Sequence variants of a minibinder against secondary thiamine-phosphate synthase enzyme

The surface covered on the target, secondary thiamine-phosphate synthase enzyme, ran along an exposed strand near its N terminus and took in the following loop, a nearby strand and helix, and a loop near its C terminus. It offered backbone hydrogen bonds, hydrophobic side chains and charges of both signs to a minibinder of 72 residues.

Target sequence: MKSHTKYLWFELPRRRGLVRITDEVEAFVRESGLAEGMVLVSAMHITAAVFVNDDEPGLHADIEEWVQRLAPGPSADDRTPGPDYRHHRSGEDNGDAHLKNLLVGHQVILPVTKGKLDLGPWQQVFYYEFDGRRRKRVVLKAIGE

Starting binder sequence: GDTYIIVVNPDNPIWLEADADEYIAIVDEADEDDTFNFYDLGGRLIVTLTKPEARAYLEALREQARRRAAQQ

Co-folded model of the target and the binder:
């Protein structure tokens, strides 16, 4: 049993955004030299998420609209404030980001098969930022043979 | 080495100038064997660079932003 670890660091210039990180996870699997196993892709912050879905811009717009409807937050340009969540009593303005993290989830586990990241035909890996302009990180942890 | 994912906005010279200094500081703090993946606002990979290449790239973007701002 072998294990390998790598960190991805993120800096987005906006409050919210999606980044396709499939290429980075694939590169990590190649670097690991694993033939068979699993890779964990885990956001190390409670205001960002990692998920698997289709890489289609219309769907991404639908996802952003749906997530924002469920946990409304400030407008993307910060000109329109969001609801005054109870979390904001601590001096924060990111209550929606915590809810979005809970809704989407902070991690995925993906198979490594025959030395490759083993994704289905439409599966892509995304980092989803909900409280940007802060440096954040994701841990990639692979275990296997 | 770690990989840094930096999202840039090359079409907004005011944003790019202000954020370029912050990103250069991040690059300067990084280890020599770290790599830097630059993405556009649409989440598309622009380029993958080494530490010295990333610093030079950000300096060029900052200079471009300064030139655009000076044309107003």
């Amino acid at each position: 049993m072998k294990s390998h670890t790598k960190y991805l660091w993120f800096e987005l210039p906006r409050r919210r955004g999606l980044v396709r990180i499939t290429d980075e996870v694939e590169a990590f699997v190649r670097e690991s030299g694993l033939a068979e196993g699993m890779v964990l892709v885990s956001a190390m912050h409670i205001t960002a998420a990692v998920f698997v879905n289709d890489d289609e811009p219309g769907l991404h717009a639908d996802i952003e609209e749906w997530v924002q409807r469920l946990a409304p937050g400030p407008s993307a340009d910060d000109r329109t404030p969001g609801p005054d969540y109870r979390h904001h009593r601590s001096g924060e303005d990111n209550g929606d980001a915590h809810l979005k993290n809970l809704l989407v989830g902070h991690q995925v586990i993906l198979p490594v098969t025959k030395g490759k990241l083993d994704l289905g035909p439409w599966q892509q890996v995304f980092y989803y930022e909900f409280d940007g302009r802060r440096r954040k990180r994701v841990v990639l942890k692979a275990i296997g043979e | 080495g770690d990989t840094y994912i930096i999202v840039v906005n090359p079409d907004n010279p005011i944003w790019l100038e202000a954020d370029a200094d912050e990103y250069i500081a991040i690059v300067d703090e990084a280890d020599e064997d770290d790599t830097f993946n630059f993405y556009d606002l649409g989440g598309r990979l622009i380029v993958t660079l080494t530490k010295p290449e990333a610093r030079a790239y950000l300096e060029a973007l900052r200079e471009q932003a300064r030139r655009r701002a000076a044309q107003q």

Nothing was measured: the structures were predicted, and the effect of each change was inferred from a computed assessment of the interface.

In the starting model, the binder's first strand paired with target residues Tyr7 to Glu11. Its first helix lay by target Glu11 and Arg135, and its second strand faced target Glu24. Each variant was made from and compared with the best design so far, called the reference.

Changing binder Tyr39 to Lys raised the predicted affinity. On the second strand, the tyrosine had rested against target Val19 and hydrogen bonded to Glu24 and the backbone of Arg20. Lysine gave up Val19, kept the Arg20 bond and formed a salt bridge with Glu24. Elsewhere, binder Tyr23 gained a hydrogen bond to the backbone of target Glu11, while binder Ile5 and Val7 lost their backbone bonds to that residue and Val7 eased away from target Pro13. The new charge pair probably outweighed these losses, and the variant became the reference.

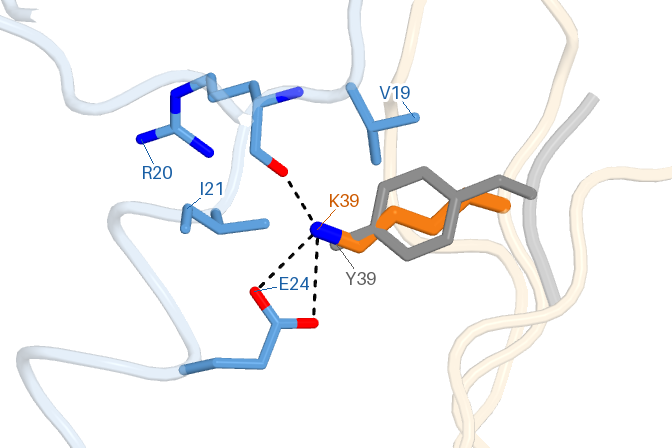
Binder Tyr39 to Lys, with the old side chain in gray, the new one in orange, and target Val19, Arg20, Ile21 and Glu24 in blue. Each close-up shows one of several predicted models, with close polar atoms joined by dashes; some don't hold up in repeat predictions, and the text doesn't count them.

A variant combining Tyr4 to Arg, Asn37 to Asp and Leu41 to Gly was predicted to bind more weakly. Binder Arg4, on the first strand, still lay against target Trp9 but brought a positive charge near target Arg135. On the second strand, Asp37 replaced a hydrogen bond to target Glu24 with a contact between like charges. Gly41 removed a faint loop contact with target Arg14, and binder Ile26 lost its contact with Arg135. Either repulsion could have contributed, but the changes were not separated.

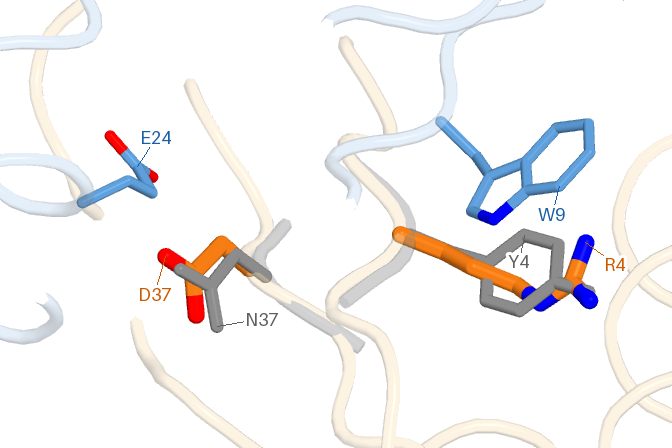
Binder Tyr4 to Arg and Asn37 to Asp, with target Trp9 and Glu24.

With binder Ile5 changed to Tyr, predicted affinity was far lower. The isoleucine had sat mid-strand, bonded to the backbone of target Trp9, with its side chain nestled against Leu8, Phe10 and Glu24. The variant could not be placed reliably on the target, so its contacts were unknown. A large ring with a polar tip was probably a poor fit for that space.

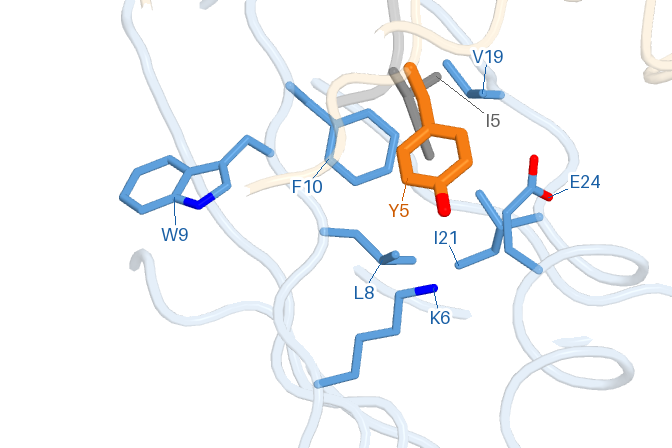
Binder Ile5 to Tyr, among target residues including Leu8, Trp9, Phe10 and Glu24.

The Tyr4 to Ile variant was expected to be a weaker binder. Both side chains touched target Trp9, but binder Ile26 again lost contact with target Arg135. A flat aromatic ring may have matched the tryptophan better than a short, branched side chain did.

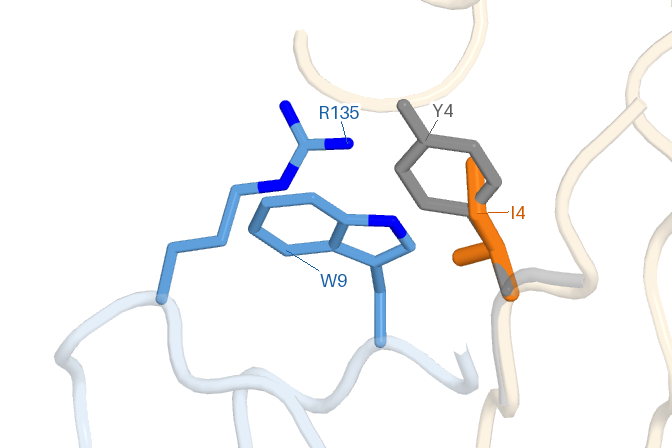
Binder Tyr4 to Ile, with target Trp9 and Arg135.

Together, binder Val7 to Phe, Trp15 to Phe and Glu29 to Tyr were predicted to destabilize the complex greatly. In the reference, Val7 on the first strand had grazed target Pro13 and Val19, Trp15 in a loop had leaned on Pro13, and Glu29 on the first helix had formed a salt bridge with target Arg135. No trustworthy arrangement emerged for the variant. Crowding at the strand, a smaller ring over the proline and the missing charge were all possible causes.

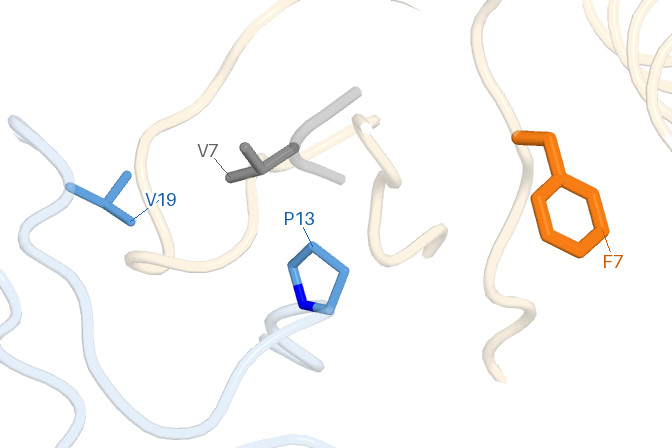
Binder Val7 to Phe, overlaid on the reference pose, with target Pro13 and Val19.

Binder Ile5 to Asn lowered the predicted affinity sharply and left the binder's placement uncertain. Asparagine is close to isoleucine in size, but its amide is a poor partner for target Leu8 and Phe10. Taken with the tyrosine result, this suggested that the position needed a side chain both compact and nonpolar.

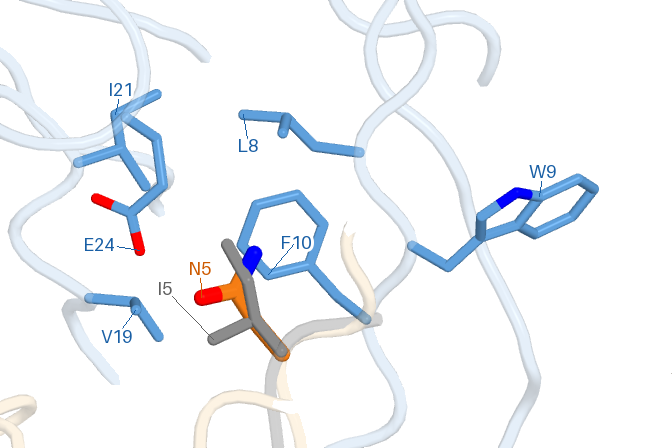
Binder Ile5 to Asn, with target Leu8, Trp9, Phe10, Val19, Ile21 and Glu24.

The Tyr23 to Asn variant was predicted to bind much more weakly. From the binder's first helix, the tyrosine had reached across to hydrogen bond with the backbone of target Glu11. The variant gave no dependable model, but asparagine was presumably too short to span that gap or fill the space left by the ring.

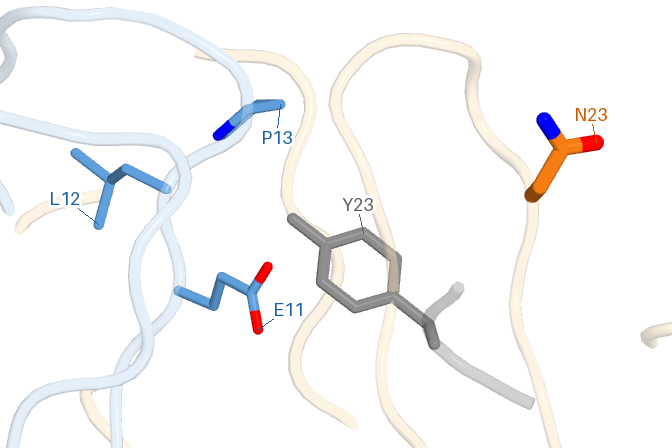
Binder Tyr23 to Asn, overlaid on the reference pose, with target Glu11, Leu12 and Pro13.

Changing binder Glu22 to Asp left predicted affinity about the same. The glutamate, on the first helix, had touched target Glu11 despite their like charges, whereas the shorter aspartate made no lasting contact. Reduced repulsion may have balanced the lost packing. The reference kept Glu22.

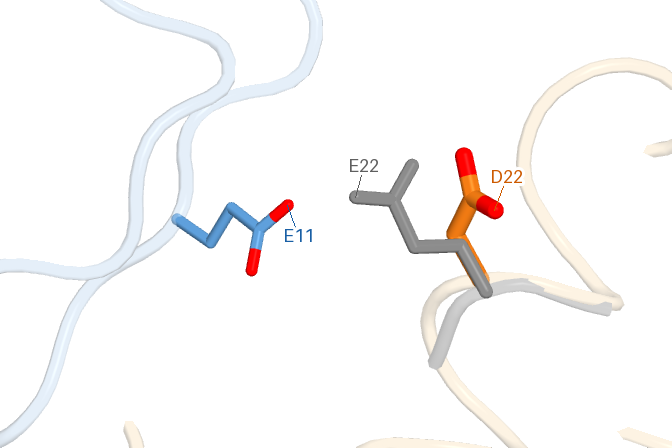
Binder Glu22 to Asp, with target Glu11.

Binder Tyr4 to Met was predicted to destabilize the complex. Methionine kept the contact with target Trp9 and also reached Phe10 and Arg135. Binder Val7 settled against target Val19, binder Asp19 and Tyr23 met target Pro13, and binder Glu22 no longer sat close to the like charge of target Glu11. However, target Arg135 lost both its packing with binder Ile26 and its salt bridge with binder Glu29. The added contacts apparently did not make up for losing those interactions and the aromatic ring.

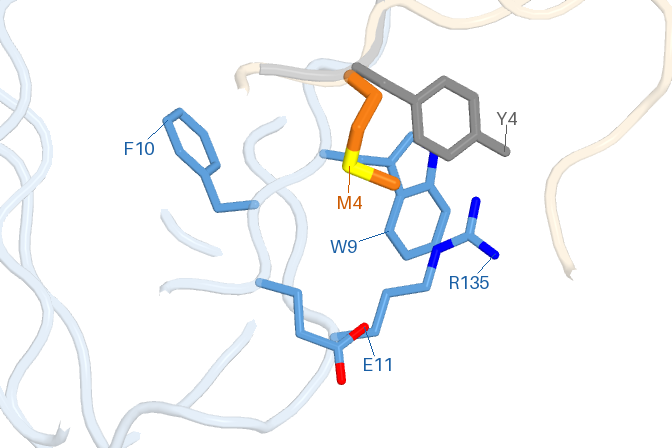
Binder Tyr4 to Met, with target Trp9, Phe10, Glu11 and Arg135.

Predicted affinity fell steeply when binder Asn37 was changed to Tyr. The small amide had hydrogen bonded to target Glu24, and with tyrosine the complex could not be modelled with confidence. The ring may have been too bulky to fit between the binder's second strand and the target helix.

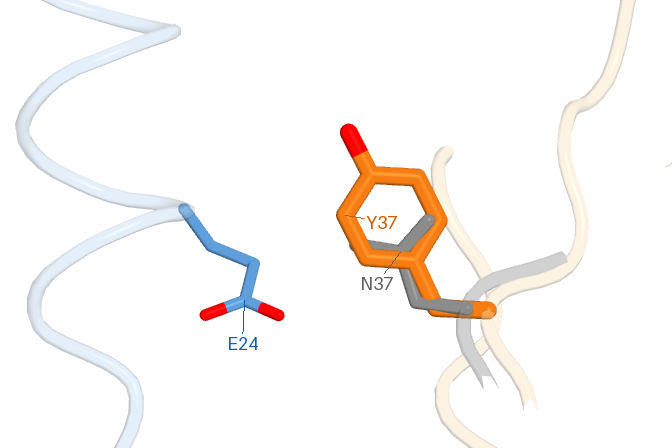
Binder Asn37 to Tyr, with target Glu24.

A variant carrying Asp19 to Ser, Glu29 to Arg and Leu45 to Phe was expected to be a weaker binder. Binder positions 19, in the first helix, and 45, in a loop, only brushed target Pro13 and Asp23 respectively, both before and after. Arg29 turned the salt bridge with target Arg135 into a meeting of positive charges. Binder Ile5 also lost target Leu8 and binder Ile26 lost Arg135, although binder Tyr23 gained Pro13. The charge reversal was a plausible cause, but it was not tested alone.

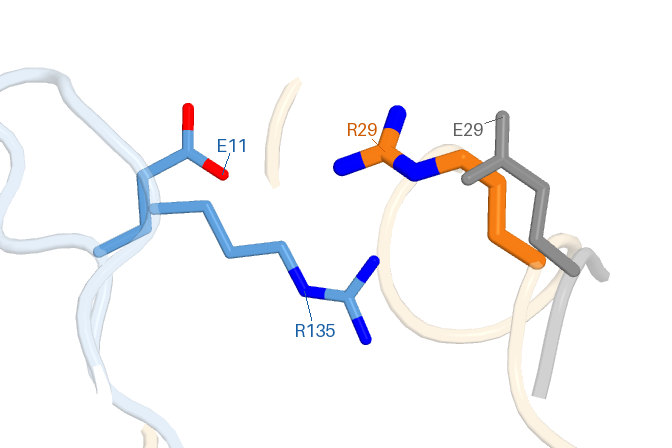
Binder Glu29 to Arg, with target Glu11 and Arg135.

With Glu22 changed to Arg, the binder was predicted to bind more tightly. A salt bridge with target Glu11 replaced the like-charge contact. Binder Ile5 and Val7 regained their backbone bonds to Glu11 and Val7 returned to target Pro13, while binder Tyr23 lost its bond to the Glu11 backbone. Since merely withdrawing the acid with aspartate had made no clear difference, the gain probably came from supplying an opposite charge. This variant became the reference, carrying Lys39 and Arg22.

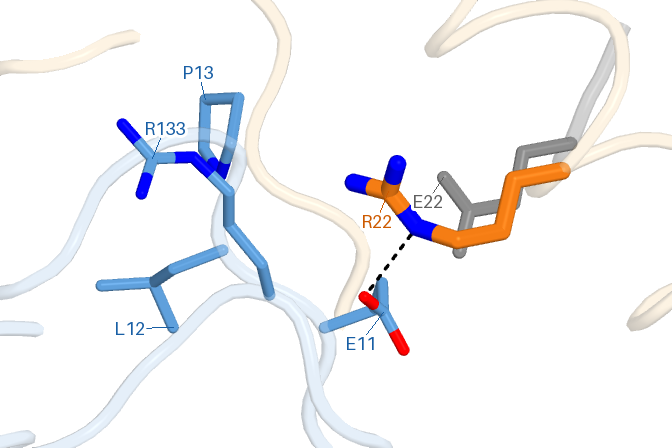
Binder Glu22 to Arg, with target Glu11, Leu12, Pro13 and Arg133.

Combining binder Ile5 to Gln, Tyr23 to Glu and Ile26 to Val gave a far lower predicted affinity. Ile5 had occupied the patch around target Leu8 and Phe10, Tyr23 and Ile26 had flanked target Glu11, and Ile26 had also touched target Arg135. The variant's position on the target was unresolved. The result agreed with the earlier single changes at positions 5 and 23, and revealed little about valine at 26.

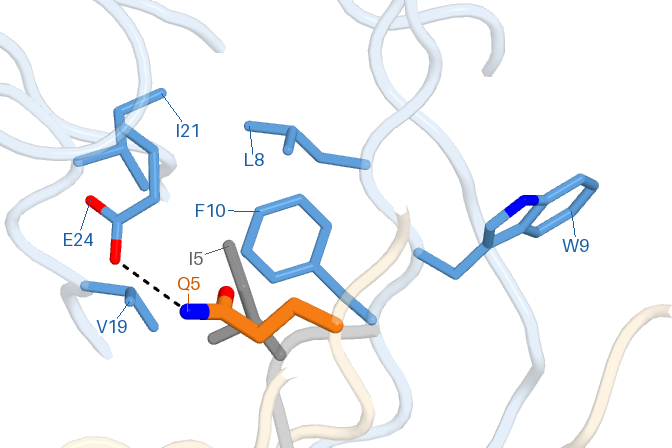
Binder Ile5 to Gln, with target Leu8, Trp9, Phe10, Val19, Ile21 and Glu24.

Binder Ile6 to Leu was predicted to stabilize the complex. This first-strand residue made only glancing contact with target Glu11 in either form, so its own contacts did not explain the result. Binder Arg22 gained packing against target Arg133, and binder Tyr23 recovered its bond to the Glu11 backbone, perhaps because leucine altered how the binder's helix sat on its strand. Leu6 was carried into the reference.

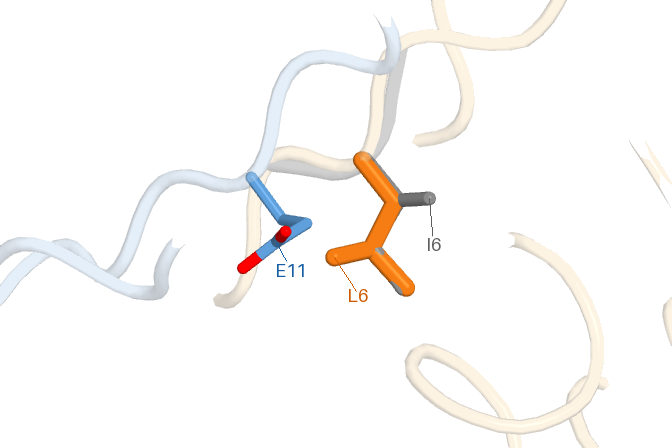
Binder Ile6 to Leu, with target Glu11.

Predicted affinity was higher with binder Gly1 to Glu, Asn9 to Ala and Asn12 to Asp. All three lay in loop regions. Position 1 remained at the fringe of target Lys6, the other two had no persistent target contact before or after, and binder Ile14 gained a contact with target Arg14. A shift in the loop or longer-range attraction to the target's basic residues may have helped, but no single change could be credited. All three joined the reference.

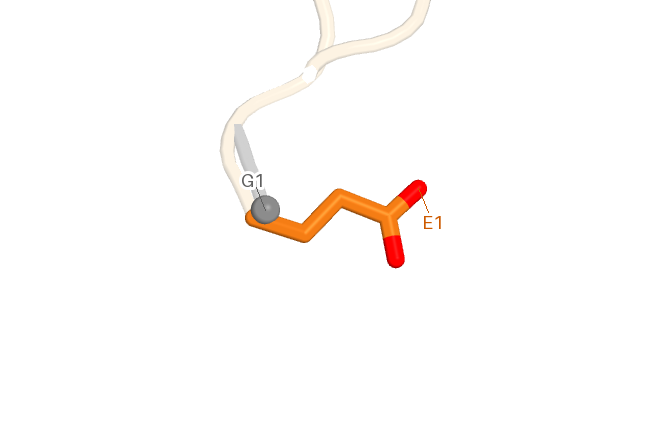
Binder Gly1 to Glu, with no target residue near enough to be drawn.

Binder Glu59 to Arg left predicted affinity essentially unchanged. Neither side chain engaged the target from this site on the second helix, which probably explained why reversing the charge mattered so little. The change was not kept.

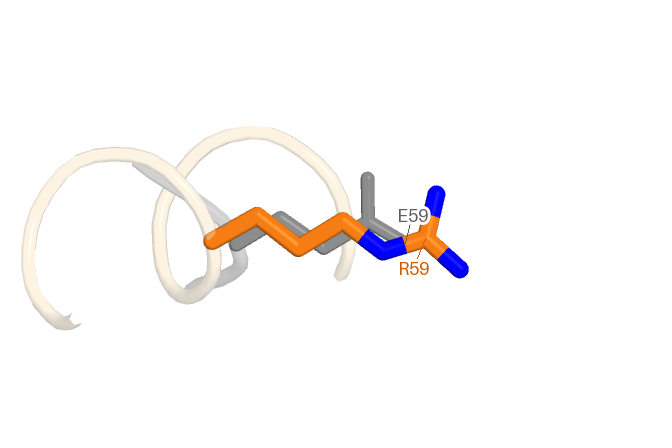
Binder Glu59 to Arg, with no target residue close enough to appear.

The Arg22 to Tyr variant was expected to be a much weaker binder. Arginine had formed the salt bridge with target Glu11, lain against target Arg133 and hydrogen bonded to its backbone. With tyrosine, no reliable complex was obtained. The lost salt bridge was probably only part of the reason, because glutamate and aspartate had both been accommodated here. The rigid ring may also have fitted poorly.

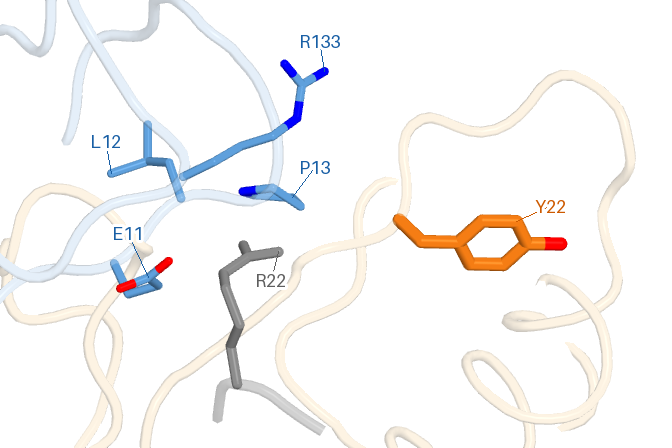
Binder Arg22 to Tyr, overlaid on the reference pose, with target Glu11, Leu12, Pro13 and Arg133.

The best design overall carried Gly1 to Glu, Ile6 to Leu, Asn9 to Ala, Asn12 to Asp, Glu22 to Arg and Tyr39 to Lys. Its predicted affinity was far higher than that of the start, and its interface was modelled with confidence.

Final binder sequence: EDTYILVVAPDDPIWLEADADRYIAIVDEADEDDTFNFKDLGGRLIVTLTKPEARAYLEALREQARRRAAQQ

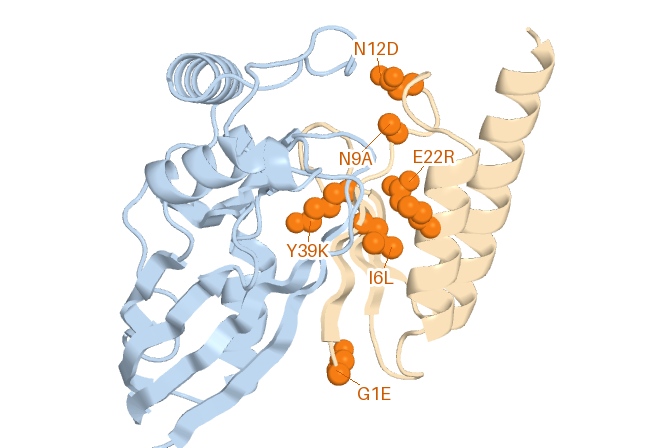
The whole final complex, with the target in pale blue, the binder in pale orange and the side chains that differ from the start as orange spheres.

Against this target, the predictions favored a binder strand whose backbone, at positions 3, 5 and 7, paired with target Tyr7, Trp9 and Glu11. On that strand they preferred the compact, nonpolar Ile5 against target Leu8 and Phe10, the aromatic Tyr4 against target Trp9, and leucine over isoleucine at position 6. Around it, they favored binder Tyr23 reaching the backbone of target Glu11 and the small, neutral Asn37 bonding to target Glu24. Long, positive side chains did best opposite the target's acids, with binder Arg22 facing Glu11 and binder Lys39 facing Glu24. The best design also kept binder Trp15 on target Pro13 and binder Ile26 and Glu29 at target Arg135, although these were only changed in combination. The predictions disfavored polar or bulky residues at binder position 5, loss of the ring at 4 or 23, and tyrosine at 22 or 37. With less certainty, they also argued against placing like charges beside target Glu24 or Arg135.